Target, a bacterial ferritin-like domain-containing protein: MPAVTPKPVKTSDEAEDMLRFDLENEKETIRNYRRRIKQADELNEFALGEDLREILRDEQDHLNALATALGIDTPDPGIAD

Starting binder, an antibody Fv: VH: EVQLVESGGGLVQPGGSLRLSCAASGFTLSNYFMSWVRQAPGKGLEWVSVIYLSGSTYYADSVKGRFTISRHNSKNTLYLQMNSLRAEDTAVYYCARLLIGDTVWGQGTTVTVSS VL: DIVMTQSPSFLSASVGDRVTITCRASQGIDRLLAWYQQKPGKAPKLLIYAASSLHSGVPSRFSGSGSGTEFTLTISSLQPEDFATYYCQQLFDLTSFTFGQGTKLEIK

Folding the sequences together gives this model.
Amino acid sequence: MPAVTPKPVKTSDEAEDMLRFDLENEKETIRNYRRRIKQADELNEFALGEDLREILRDEQDHLNALATALGIDTPDPGIAD
Amino acid sequence: EVQLVESGGGLVQPGGSLRLSCAASGFTLSNYFMSWVRQAPGKGLEWVSVIYLSGSTYYADSVKGRFTISRHNSKNTLYLQMNSLRAEDTAVYYCARLLIGDTVWGQGTTVTVSS
Amino acid sequence: DIVMTQSPSFLSASVGDRVTITCRASQGIDRLLAWYQQKPGKAPKLLIYAASSLHSGVPSRFSGSGSGTEFTLTISSLQPEDFATYYCQQLFDLTSFTFGQGTKLEIK
């Protein structure tokens, strides 16, 4: 029972897989906010839409950071159905 | 200075009707989506209904078809028309402005549905 | 409707304790979650919005975390005035703003 071994440091492949997983989650989050903003606009809720856009901006900054860490161009998440 | 004041609660028999009012002061009610939230004695909060600037309305399944949310812009007042009341509708009813990061609640008005 | 499930439903703790209350959503709600404090006979009071943002005037011992389906409200050092019931609410579904069932916190 190897209770004395330290927790292994993740390999570069494992770190990349974690970043790709986070990227896909962030894309889904952004799609959801885009849909909610569109829904808010259809409800004439422009103040709510402004609050949602502020949150969305933070999520897009996070997406950009993930793309940079992966060495790729920032993808377009699209809009959730 | 922003305030919501509910009124119109009372004792009513099952099957009866009641209209709640919520007077807003310090802001223009029609510029915000508005909700009703209720709390049965000793129980948790239950969201009841919302009305949006577009006029679109939505309801919790437990009240759908029986309750109607509306507003009167010149009176700066939100309403909840409650029909076909049941014992389980007994609660304190709050009106609320639930804007993200900026919520306003009234003090509540008590509705009791009992024989 | 999105079902919000809080745990524990009831909690008893001493002044100075660290208290954690959990809220789970039946589907992803991103960070569109609010935490409220309610004292007997009073309307709810906003503590945390957008999962982790502290509302103005709320003591810094309150904090929120989480995203997606799992969220936590933490009181870092419990005070006597923190005796209350705590609720989470999702604001993700614009057709139904459901609450959790509540967590009653009693101070020993």

The site is mostly helical. It has a nonpolar patch (L43, A47, L48, L52, I55), acidic side chains (D51, E54 and the loop residue E45), and a stretch containing T29, N32, Y33 and R36. Target residues carry no prefix, while H: and L: mark the antibody's heavy and light chains, each numbered sequentially. Nothing here was made or tested: all structures and outcomes are computed.

## Candidate 1

Problem: What does H:I100R, in CDR-H3, do to the starting design?

Solution: Predicted binding is essentially unchanged. The isoleucine rests against L48, whereas the arginine forms a salt bridge with D51. Trading a nonpolar contact for a charge pair apparently comes out even, and the starting design stays.

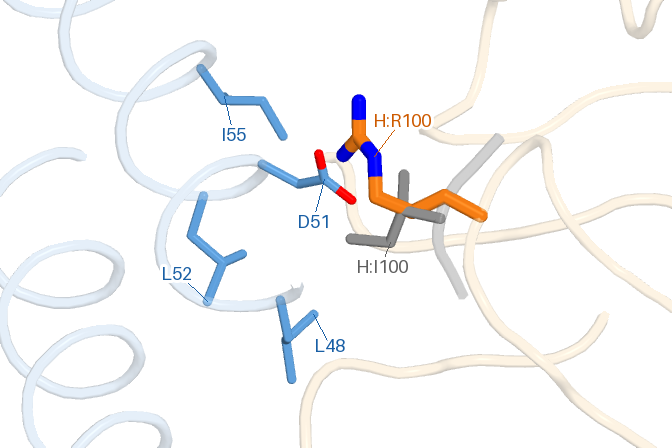
H:I100R near L48 and D51, with the old side chain gray, the new one orange and target residues blue. The close-ups each come from a single predicted structure, whose polar contacts are dashed; the text follows the consensus of the predictions, so the two can differ.

## Candidate 2

Problem: How does L:L32Y, in CDR-L1, fare?

Solution: It is predicted to weaken binding and is dropped. The leucine lies against Y33 and L52, and a bigger, rigid ring may not fit there. The variant cannot be placed reliably, so crowding is only an inference.

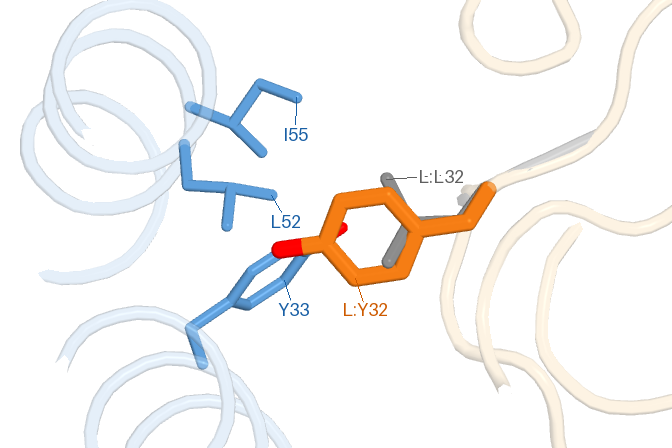
L:L32Y laid onto the earlier pose, beside Y33, L52 and I55.

## Candidate 3

Problem: What follows from combining H:Y58W in CDR-H2 with L:L94S in CDR-L3?

Solution: Computed binding drops sharply, and the pair is discarded. H:Y58 only grazes L43, while L:L94 nestles against Q39, L43 and L48. Serine would give up much of that nonpolar surface, but the pose is uncertain and the tryptophan could share the blame.

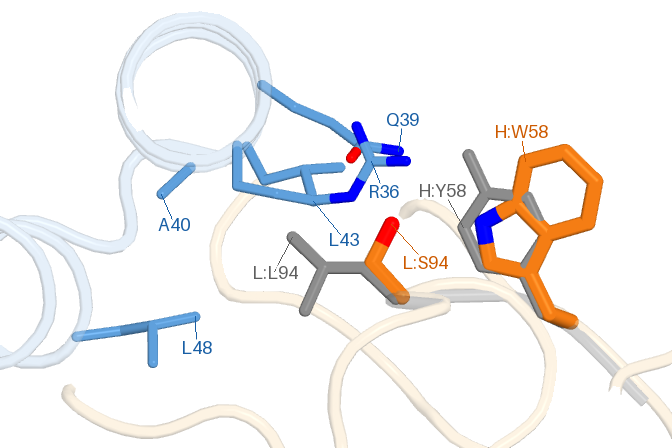
L:L94S and H:Y58W laid onto the earlier pose, near Q39, L43 and L48.

## Candidate 4

Problem: What happens with H:S54A in CDR-H2 plus L:T95I in CDR-L3?

Solution: Together they are predicted to impair binding, so neither is kept. H:S54 touches L43 and shares a backbone-to-backbone hydrogen bond with it; L:T95 just brushes Q39. Both substitutions remove a hydroxyl, but no dependable pose emerges and their effects cannot be separated.

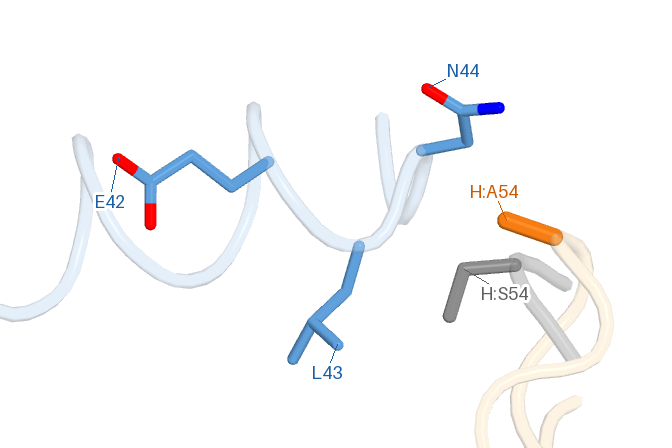
H:S54A beside E42, L43 and N44.

## Candidate 5

Problem: What about H:S54G alone?

Solution: Computed binding goes down, and the serine stays. Glycine could still make the backbone hydrogen bond to L43, but it has no side chain and may loosen the loop. The variant's own contacts are unresolved.

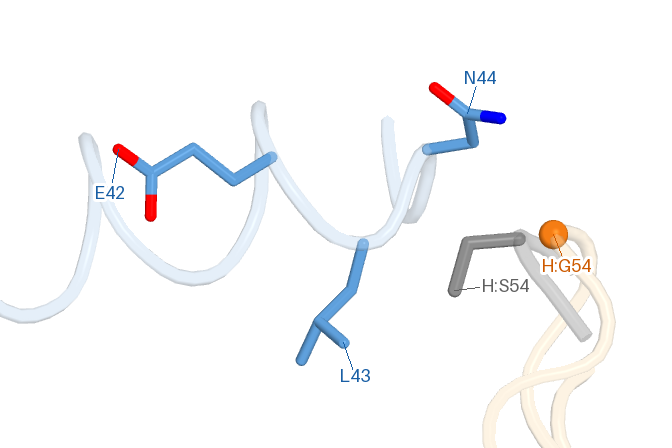
H:S54G with E42, L43 and N44.

## Candidate 6

Problem: Does L:T95S, which removes one methyl group, matter?

Solution: It is predicted to be harmless but no help, and is not adopted. The faint contact with Q39 disappears, as do those of L:D30 against T29 and L:L94 against Q39. These peripheral contacts seem to contribute little.

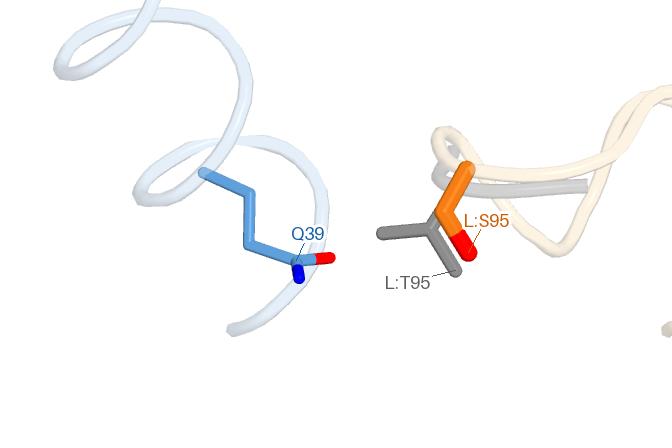
L:T95S next to Q39.

## Candidate 7

Problem: How does a long, charged side chain do in H:S54R?

Solution: This substitution is predicted to be harmful and is set aside. No trustworthy pose shows what replaces the contact with L43. Since both removing and enlarging the side chain hurt, serine's small, polar form probably suits this loop as it currently sits.

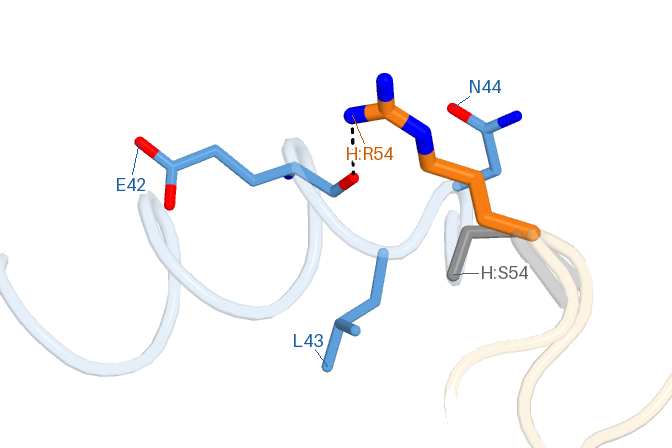
H:S54R near E42, L43 and N44.

## Candidate 8

Problem: What is the effect of H:S56W in CDR-H2 together with H:L99N in CDR-H3?

Solution: Computed binding holds about level. Tryptophan turns a glancing contact with L43 into a firm one, and H:S54 gains a hydrogen bond to the L43 backbone. Asparagine, however, loses the leucine's contact with L48. Gain and loss may cancel, and the starting design remains the best design so far.

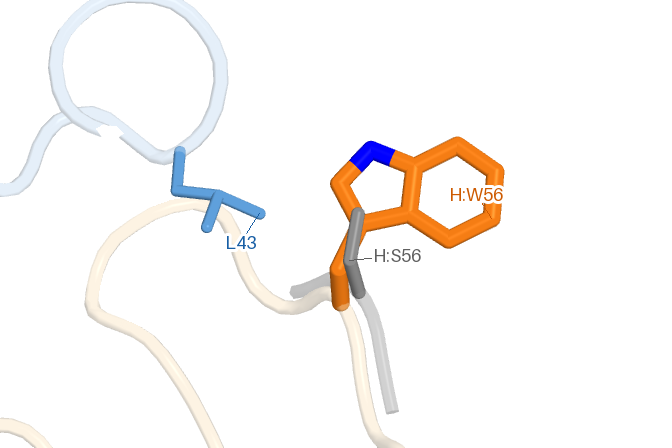
H:S56W beside L43.

## Candidate 9

Problem: What comes of H:G101R, in CDR-H3?

Solution: It is predicted to strengthen binding and is carried forward. Glycine has no lasting contact, while arginine lies along D51 and forms salt bridges with both D51 and E54. H:I100 also gains contact with L52. Unlike H:I100R, this reaches the acidic patch without sacrificing a nonpolar side chain, which may explain the difference.

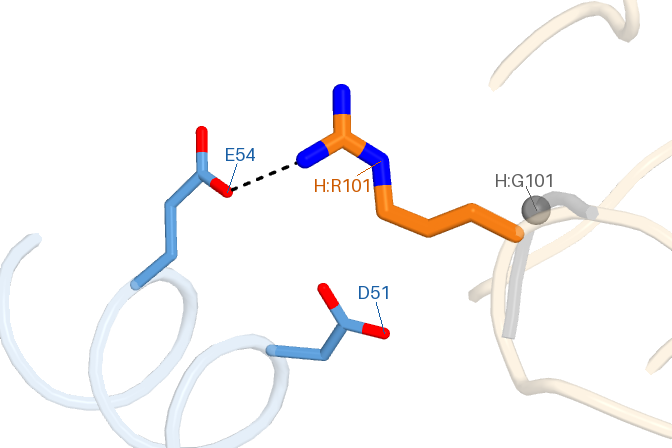
H:G101R with D51 and E54.

## Candidate 10

Problem: How do H:S54Y and H:R101Y together affect the best design so far?

Solution: They are predicted to weaken binding greatly and are rejected. Tyrosine cannot reproduce the salt bridges to D51 and E54, and another ring replaces the small serine beside L43 and N44. Either could be costly; the pose is too uncertain to say more.

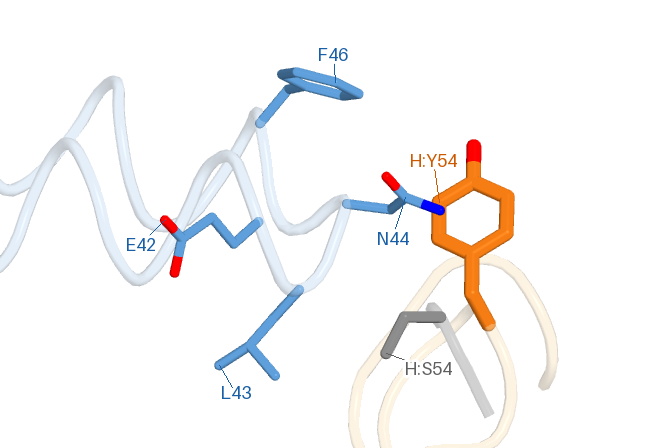
H:S54Y laid onto the earlier pose, near L43, N44 and F46.

## Candidate 11

Problem: What does H:Y52R do in CDR-H2?

Solution: Computed binding goes up substantially, making this the best design so far. Tyrosine contacts L43 and E45; arginine keeps only E45, and the antibody shifts. H:S54 leaves L43 and H:L53 leaves N44, while H:Y32 and H:L99 meet A47 and H:I100 gains a backbone hydrogen bond to D51. A positive charge suits the acidic E45, but no salt bridge appears, so the benefit may come from the new seating.

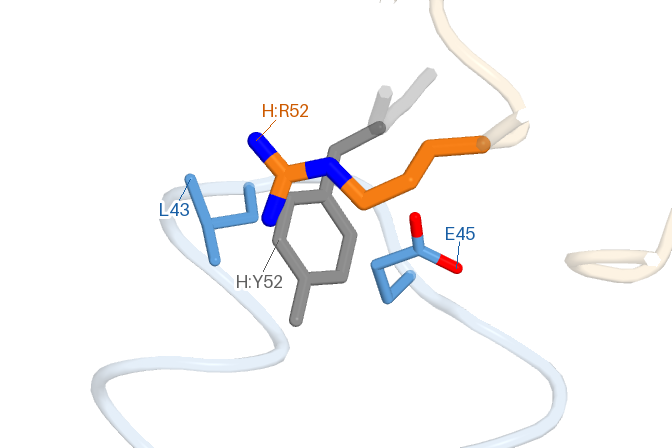
H:Y52R near L43 and E45.

## Candidate 12

Problem: With both arginines in place, how does H:L53F fare in CDR-H2?

Solution: It is predicted to impair binding severely, and leucine stays. The leucine rests on E45 and hydrogen-bonds to it through the backbone. Phenylalanine loses that bond and merely skims N44 and E45 as the pose moves, suggesting a poor fit for the ring.

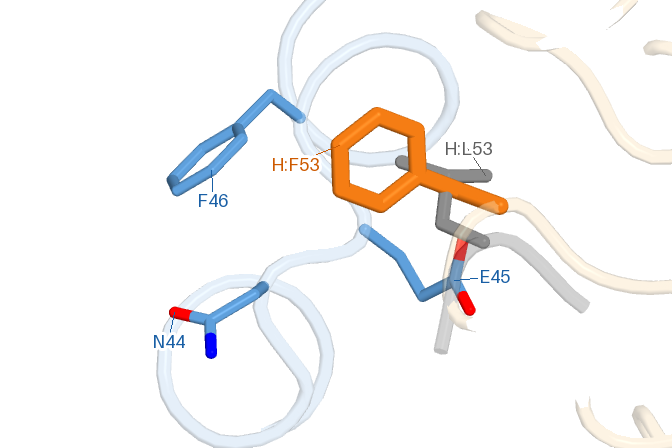
H:L53F beside N44, E45 and F46.

## Candidate 13

Problem: What about H:L53Y at the same position?

Solution: Computed binding falls steeply, so this is dropped too. Tyrosine retains the backbone hydrogen bond to E45 but leans on N44 instead, and H:L99 loses A47. A broken hydrogen bond therefore cannot explain both results. More likely, this spot suits leucine's branched shape better than an aromatic ring.

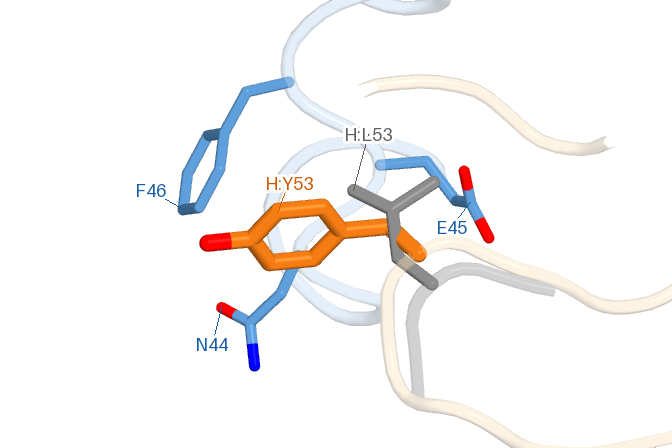
H:L53Y with N44, E45 and F46.

## Candidate 14

Problem: What is the result of L:L94F, in CDR-L3?

Solution: It is predicted to be very harmful and is not kept. Leucine now touches only L48; phenylalanine adds R36 and A40, and H:R52 gains a salt bridge with E45. These extra contacts do not explain the loss, though the larger ring may fit with strain.

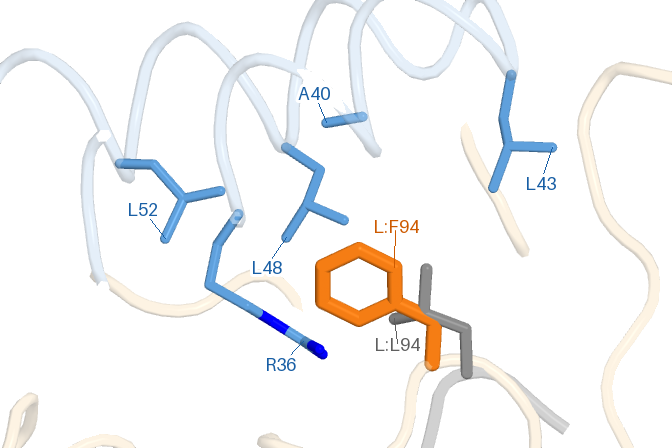
L:L94F among R36, A40 and L48.

## Candidate 15

Problem: What do L:R31Q in CDR-L1 and L:F92A in CDR-L3 do together?

Solution: The pair is predicted to improve binding and is kept. Where arginine only touches T29, glutamine hydrogen-bonds to it and also contacts Y33. Alanine gives up the ring's contact with R36 but preserves the backbone hydrogen bond. L:D30 gains a salt bridge with R36, while H:I100 loses L52. Less bulk and positive charge nearby may help that bridge form, but neither substitution can be credited alone.

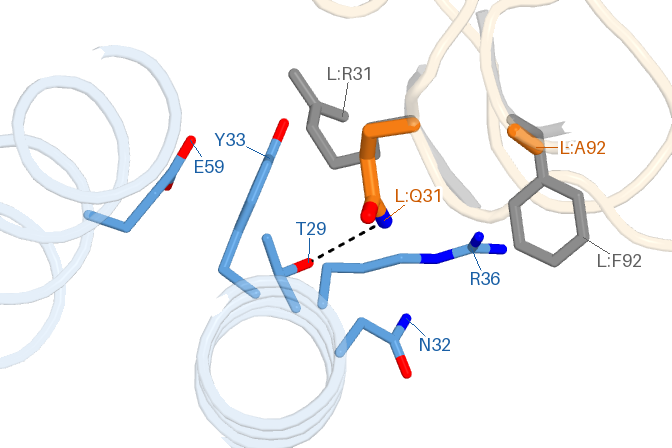
L:R31Q and L:F92A near T29, Y33 and R36.

## What the target wants

The best design overall carries H:Y52R, H:G101R, L:R31Q and L:F92A, and is predicted to bind far better than the start: VH: EVQLVESGGGLVQPGGSLRLSCAASGFTLSNYFMSWVRQAPGKGLEWVSVIRLSGSTYYADSVKGRFTISRHNSKNTLYLQMNSLRAEDTAVYYCARLLIRDTVWGQGTTVTVSS VL: DIVMTQSPSFLSASVGDRVTITCRASQGIDQLLAWYQQKPGKAPKLLIYAASSLHSGVPSRFSGSGSGTEFTLTISSLQPEDFATYYCQQLADLTSFTFGQGTKLEIK

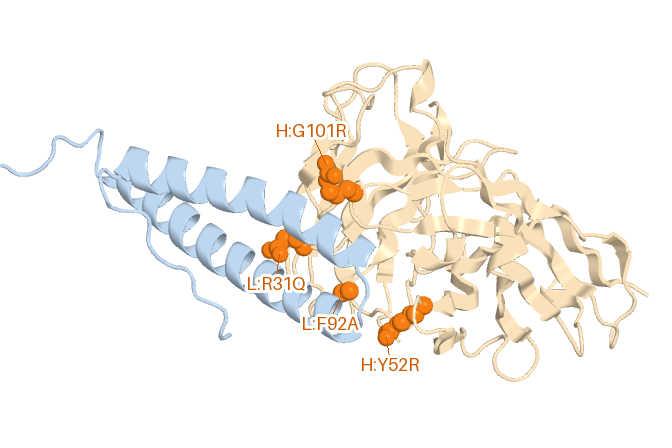
The final complex, target pale blue and binder pale orange, with side chains that differ from the start as orange spheres.

The predictions favor arginine facing the acidic residues: H:R52 at E45, and H:R101 at D51 and E54, though the final pose shows close contact rather than salt bridges there. They favor keeping leucine at H:L53 against E45, and at L:L94 against L48. H:Y32, H:F33, H:L99 and H:I100 cover the nonpolar patch around A47, L48 and I55.

In the light chain, they favor an acidic L:D30 opposite R36, with neutral, polar L:Q31 at T29 and small L:A92 as a pair. Avoid aromatic replacements for H:L53, L:L94 and, judging from the starting pose, L:L32. Replacing H:S54 is also disfavored, at least while it lies against L43. Extra contacts alone do not ensure better predicted binding.